The binder covers a mostly helical patch on a PH domain-containing protein from Paraflavitalea. Aromatic and aliphatic side chains lie among polar and charged ones on this surface, next to a short loop connecting two helices.

The target sequence: MSEQDNIFLVQQQLSAEFNIRPVSRYEEWMQELAAAINQLIQTDFNGLVNLLYRLDVSEARLKQVLTQEAGTNAGELIAGLMVERQLEKINTRNLFKAPNDIPDDEKW

The starting design, a 69-residue minibinder: SPSLEEFTEFLAEVLRAKTIRQKARAMREYRELRRRGAPEEEIREKESLVEFFARIIALFEAILRELRQ

Folding the sequences together gives this model.
């Protein structure tokens, strides 16, 4: 599957979770996702928590990104981590269809 | 792995800490704008941002207090 197909699938999955429109421009969609997350922080924090927990977004990544990116709002950072996690799941599935190529340790 | 309750507390603490840092930055900018005599509208906008972060901090403190009963 192409990277564009993977990104489109993630857009569909997350759009359904947030009841937002899957739009053609990725940047516009990302801003809508971030806005929806910022809204959930204020109006349904437990809903956001349940979603992140179900999607298995890493605690370590959440802490790292939310601590280090002082100038970027939480919704944008969390949106990025959700997309990252969903792409990881797809890429892991695709890797099982092809052999791994591990370098020989003796070259070191 | 964490329980749902442990994850809730974790996320609330992380977001609270981030909002505290954002408020501190906004407060510093507010004080600088006032010191240099910036336009009143610009000062008001920064003051409103500080107040917004204060409300978000209070939200997370209330969530954490509820979890720790």
């Amino acid at each position: 599957m192409s990277e564009q197909d993977n990104i489109f699938l993630v857009q569909q999955q997350l759009s359904a979770e947030f009841n937002i429109r899957p739009v053609s421009r990725y940047e516009e969609w990302m801003q809508e996702l971030a806005a929806a997350i910022n809204q959930l922080i204020q109006t349904d924090f437990n809903g956001l928590v349940n979603l992140l927990y179900r999607l298995d977004v890493s605690e370590a990544r959440l802490k790292q990104v939310l601590t280090q990116e002082a100038g970027t709002n939480a919704g944008e950072l969390i949106a990025g981590l959700m997309v990252e996690r969903q792409l990881e799941k797809i890429n892991t599935r695709n890797l099982f269809k092809a052999p791994n190529d591990i370098p020989d340790d003796e070259k070191w | 792995s964490p329980s749902l309750e442990e994850f809730t507390e974790f996320l609330a603490e992380v977001l609270r800490a981030k909002t505290i840092r954002q408020k501190a930055r906004a407060m510093r900018e507010y004080r600088e704008l006032r010191r240099r005599g910036a336009p009143e509208e610009e000062i008001r906008e920064k003051e409103s941002l500080v107040e917004f972060f204060a409300r978000i901090i209070a939200l997370f403190e209330a969530i954490l207090r509820e979890l720790r009963q």

Nothing here has been measured: the structures and all effects on binding are computed predictions. A script chooses the substitutions and applies them to the parent sequence, meaning the best design so far. Substitutions always refer to the binder.

## Design 1: T8V

T8, in the binder's first helix, rests against target V49. What happens when valine replaces its hydroxyl with a methyl group?

Result: Predicted affinity decreases. The model cannot place the binder reliably, so there are no contacts to explain why.

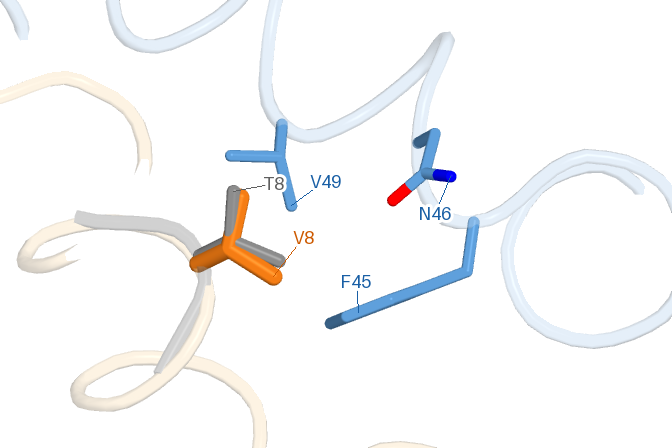
T8V near target F45, N46 and V49, with the old side chain in gray, the new one in orange and target residues in blue. Here and below, any dashes link polar atoms that lie close in one sampled model; a bond that most other predictions lack is treated as absent in the text.

## Design 2: L4F/F7I/L15W/L59W

Binder L4 contacts target N50 and Y53, while F7 sits among target V49, L52, Y53, E59 and L62. L15 meets target F45 and L66, and L59 grazes target I41 and Q42. How does shrinking F7 while enlarging the leucines play out?

Result: The combination is predicted to be very harmful, and no dependable binding position emerges. Crowding or the missing F7 ring could be responsible.

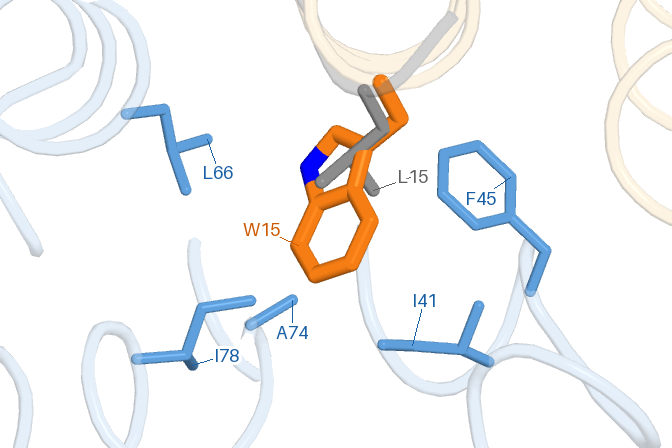
L15W among target I41, F45, L66, A74 and I78.

## Design 3: R21K

Binder R21 hydrogen-bonds to the backbone of target L66 and leans on T67. What does lysine, also positive, do here?

Result: Predicted affinity is about the same, and the parent sequence stays. Lysine only brushes target T67, suggesting that the hydrogen bond is dispensable.

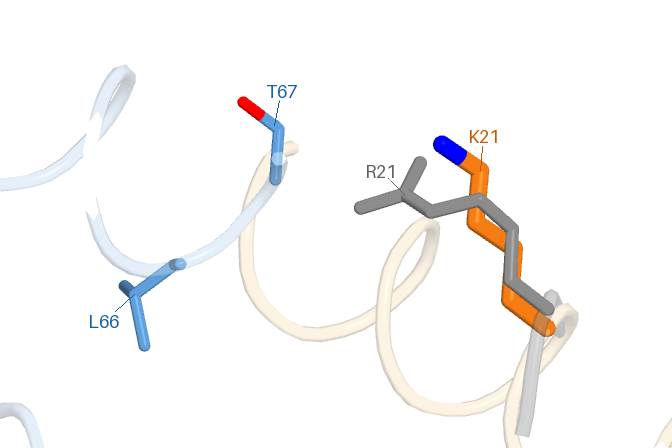
R21K beside target L66 and T67.

## Design 4: F10Y

Binder F10 lies against target E59, L62 and K63. What does adding a hydroxyl to its ring do?

Result: The substitution is predicted to be harmful. Tyrosine hydrogen-bonds to the backbone of target E59 but loses L62, and the new bond probably does not repay the lost hydrophobic packing.

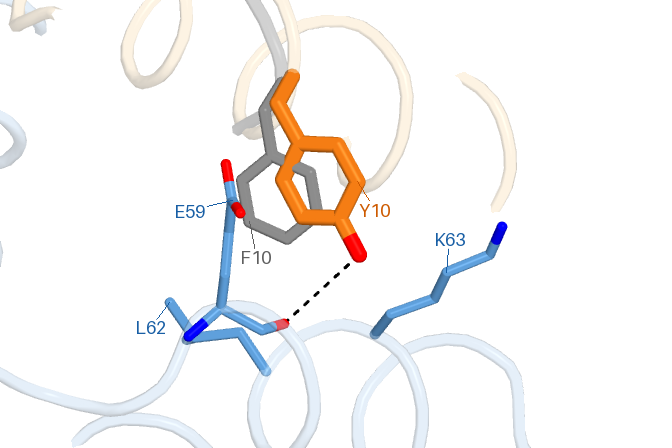
F10Y with target E59, L62 and K63.

## Design 5: F10I/L15R/R25W/L59F

Binder F10 and L15 cover a stretch including target F45, L62 and L66. R25 skims target A70 and G71, as L59 does I41 and Q42. What if all four change?

Result: Predicted affinity decreases sharply, with no reliable pose. Placing arginine's charge against hydrophobic residues is one plausible cause, though it is not tested alone.

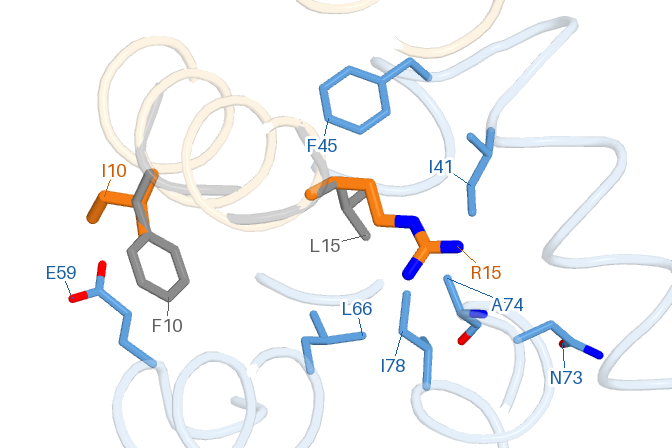
F10I/L15R laid onto the parent's pose, near target F45, E59 and L66.

## Design 6: L11Q

Binder L11 touches target F45 and V49. How does glutamine, similar in size but polar, compare?

Result: Predicted affinity decreases, and the binder's placement becomes uncertain. An amide here would probably give up water without finding hydrogen-bond partners.

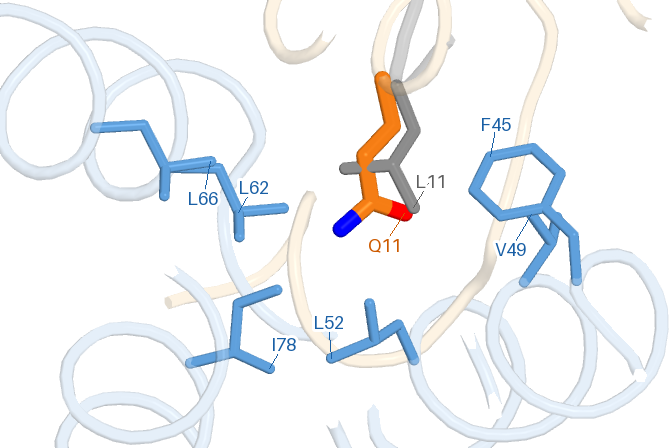
L11Q laid onto the parent's pose, near target F45, V49, L52 and L62.

## Design 7: I56V

I56, in the binder's second helix, presses against target Q42. What is the effect of trimming it by one carbon?

Result: Predicted affinity increases greatly, and I56V enters the parent sequence. Valine has no lasting target contact, while binder R21 gains a hydrogen bond to the backbone of target T67. The smaller side chain may let the binder settle better, but the contacts hardly explain so large a gain.

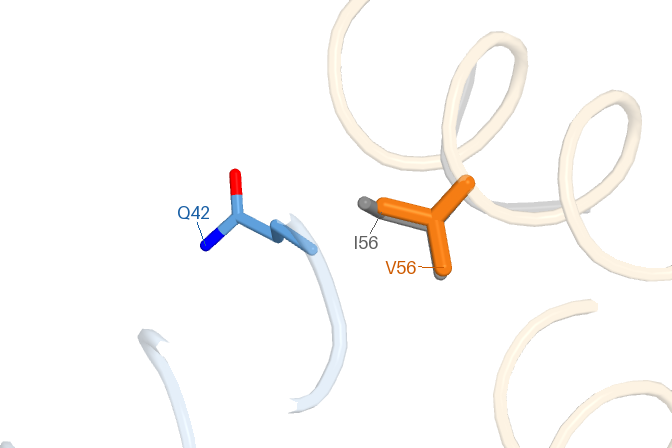
I56V beside target Q42.

## Design 8: Q22A

Binder Q22 only just reaches N73 in the target's loop. What happens when it is cut back to alanine?

Result: The change is predicted to be very harmful. Alanine grazes target T72, and binder V14 loses contact with target K63. Glutamine may help position the helix, although its slight contact gives little sign of that.

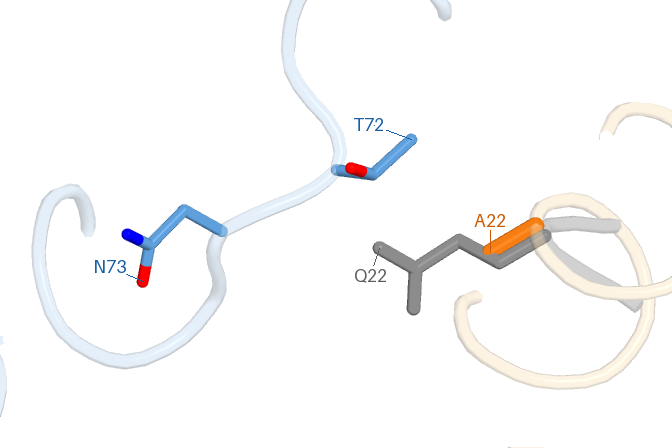
Q22A near target T72 and N73.

## Design 9: P2I/F10W/K18I/Q22N

Binder P2 touches target E59 and makes a backbone hydrogen bond to Y53. K18 lies on target L66 and A74 and bonds to the backbone of E69 and T72. F10 meets target E59, L62 and K63, and Q22 skims target N73. How do these substitutions fare together?

Result: There is a large decrease in predicted affinity. I2 and W10 keep their predecessors' contacts and N22 meets target T72, but I18 retains only target L66. Isoleucine's side chain cannot hydrogen-bond to the loop, which may contribute.

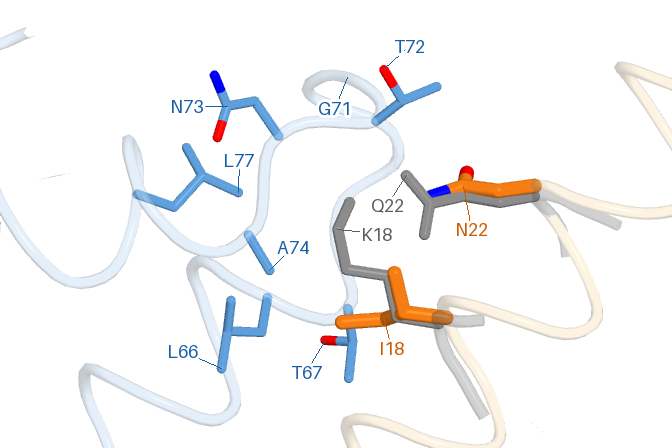
K18I/Q22N near target L66, T72, N73 and A74.

## Design 10: F7I

Binder F7 spans target V49, L52, Y53, E59 and L62. What does isoleucine do here on its own?

Result: Predicted affinity decreases steeply, and the model finds no trustworthy pose. Hydrophobicity alone seems insufficient without the ring's reach and flat shape.

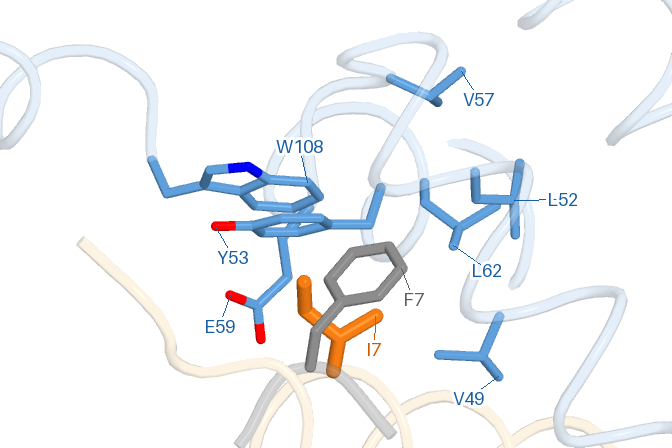
F7I among target V49, L52, Y53, E59 and L62.

## Design 11: T8V

Binder T8 still rests on target V49. How does valine behave now that the parent sequence carries I56V?

Result: This time it is predicted to be harmless, though it is not kept. Valine holds the V49 contact, and binder L11 gains one there. The contrast with design 1 suggests that the effect depends on the surrounding sequence.

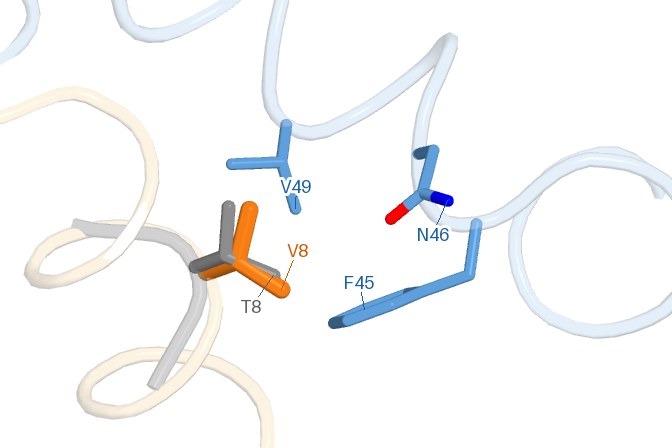
T8V beside target F45, N46 and V49.

## Design 12: F53N

F53, in the binder's second helix, makes no consistent contact with the target. What follows from making it small and polar?

Result: The substitution is predicted to be helpful and joins the parent sequence. N53 has no stable target contact either, while binder K18 picks up target N73. Any benefit is probably indirect, perhaps through how the binder's helices sit together.

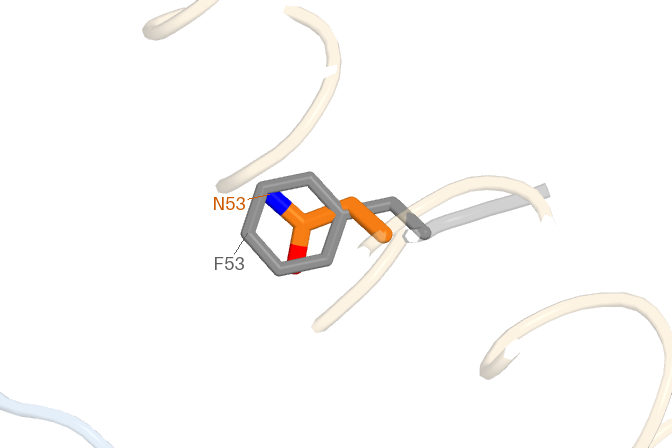
F53N, with no target residue close enough to draw.

## Design 13: S3K/F10M/L11D/K18L

Binder S3 brushes target Y53, F10 meets target E59, L62 and K63, L11 touches target F45, and K18 bonds to the target's loop. What comes of changing them together?

Result: Predicted affinity decreases greatly, leaving no credible pose. Aspartate on a hydrophobic surface and leucine's inability to bond to the loop are both plausible causes.

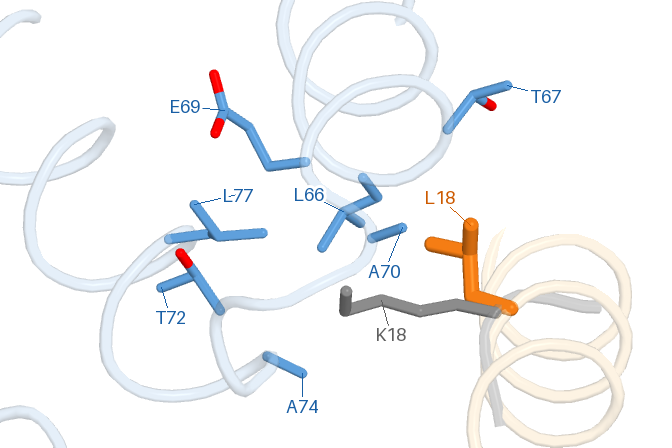
K18L laid onto the parent's pose, near target L66, E69, T72 and A74.

## Design 14: K18H/R21A/R25Y/L59M

Binder K18 bonds to the target backbone at E69 and T72, and R21 does so at L66 and T67. R25 grazes target A70, and L59 contacts target Q42. What if the three basic residues are replaced and the leucine becomes methionine?

Result: Predicted affinity increases, and all four substitutions are carried forward. H18 bonds to the backbone of target L66 and T72 and nestles against L66, A70 and A74, while A21 gives up arginine's bonds. Y25 lies on target G71, M59 reaches target I41 as well as Q42, and binder Q22 gains a bond to the backbone of target A70. A closer fit around the loop may explain the gain, but no single substitution can be credited.

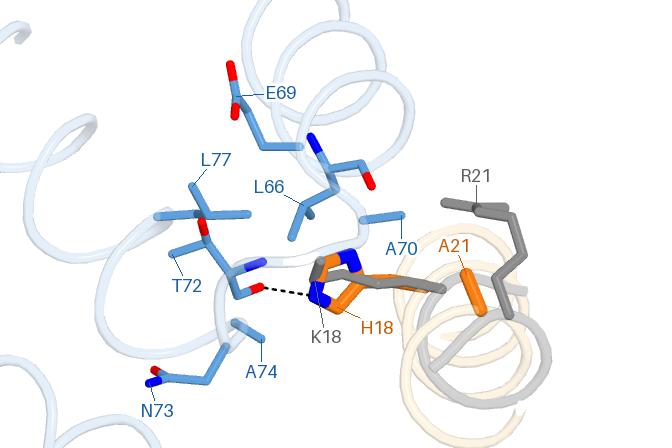
K18H/R21A near target L66, A70, T72 and A74.

## Design 15: F7N/F10K/F52Y/M59L

Binder F7 and F10 share the surface around target E59 and L62. F52 touches target Q42, and M59 meets target I41 and Q42. What if all three phenylalanines become more polar and M59 reverts?

Result: The set is predicted to be very harmful. N7 keeps only target Y53, K10 scarcely reaches target E59, and L59 loses target I41. A new hydrogen bond from Y52 to target Q42 apparently cannot offset the lost packing.

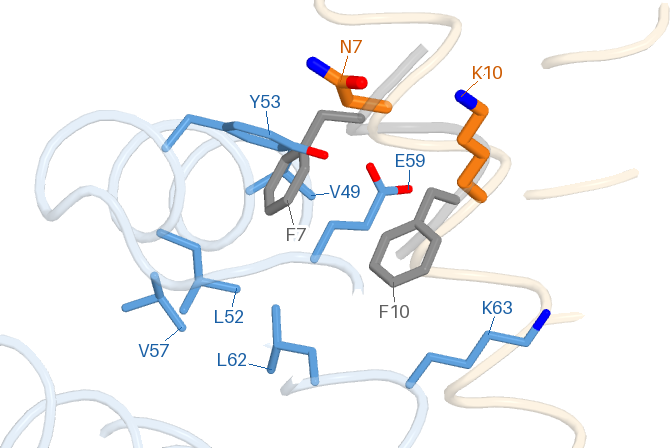
F7N/F10K near target Y53, E59, L62 and K63.

## Design 16: P2F/F7V/F10Y/Y25F

Binder P2, F7 and F10 all touch target E59, with both rings also on L62, while Y25 covers target G71. How does this rearrangement of aromatic groups fare?

Result: Predicted affinity decreases markedly. F25 keeps target G71, but F2 loses target E59, V7 loses target L52, and neither V7 nor Y10 holds target L62. Uncovering those leucines is a likely cost, in keeping with designs 4 and 10.

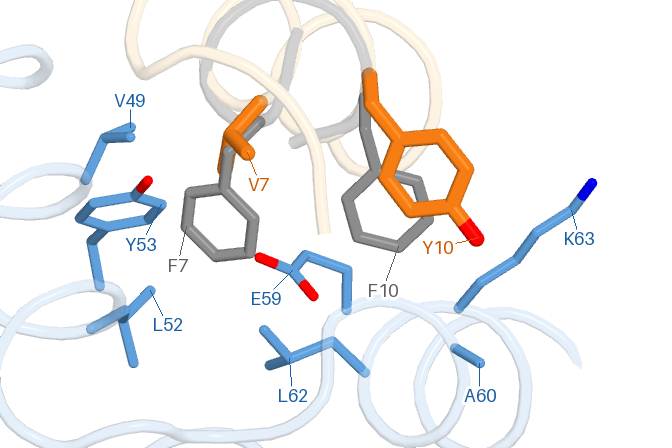
F7V/F10Y near target V49, L52, E59 and L62.

## Design 17: L4V

Binder L4 sits against target Y53. What does the shorter valine do?

Result: Predicted affinity is essentially unchanged, and the parent sequence keeps leucine. Valine still reaches Y53, so either side chain seems adequate.

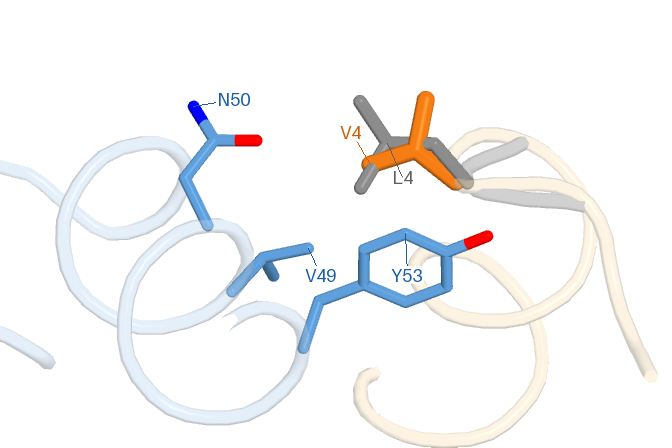
L4V beside target V49, N50 and Y53.

## Design 18: F7T

Binder F7 still contacts target V49, L52, Y53, E59 and L62. What happens with a small side chain that can hydrogen-bond?

Result: A large decrease in predicted affinity follows. Threonine bonds to target E59 and keeps V49 and Y53, but loses L52 and L62. As with the other replacements here, it probably fails to fill the ring's space.

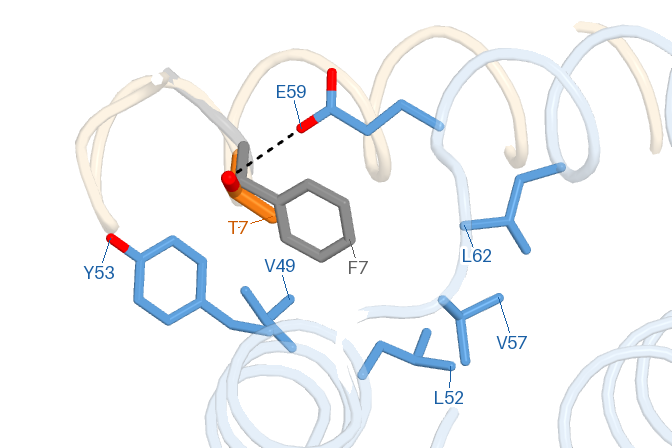
F7T among target V49, L52, Y53, E59 and L62.

## What this target wants from a binder

The best overall is design 14, which carries K18H/R21A/R25Y/F53N/I56V/L59M and has far higher predicted affinity than the start.

Its sequence: SPSLEEFTEFLAEVLRAHTIAQKAYAMREYRELRRRGAPEEEIREKESLVEFNARVIAMFEAILRELRQ

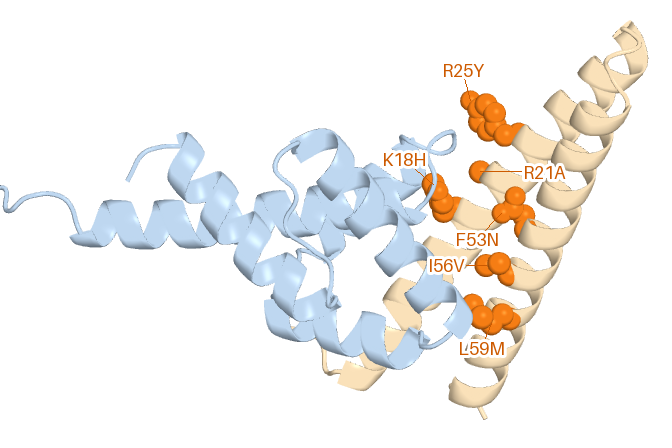
The final complex, with the target in pale blue, the binder in pale orange and side chains that differ from the start as orange spheres.

The predictions favor a hydrophobic face on the binder's first helix: phenylalanine at 7 and 10 around target L62, and leucine at 11 against target F45 and V49. Binder V14 and L15 extend this face to target L66. At the target's loop, they favor side chains that can hydrogen-bond to backbone, namely histidine or lysine at binder position 18 and glutamine at 22, although 18 only ever changes alongside other positions.

On the second helix, the predictions prefer valine to isoleucine at 56 and asparagine to phenylalanine at 53, both without lasting target contact. Binder F52, M59, F60 and I63 cover target I41, Q42 and F45, but their individual contributions are untested. Binder positions 4 and 21 tolerate conservative changes.

The predictions argue against shrinking binder F7 or Q22, making L11 polar, or trading hydrophobic packing on target L52 and L62 for a hydrogen bond to E59.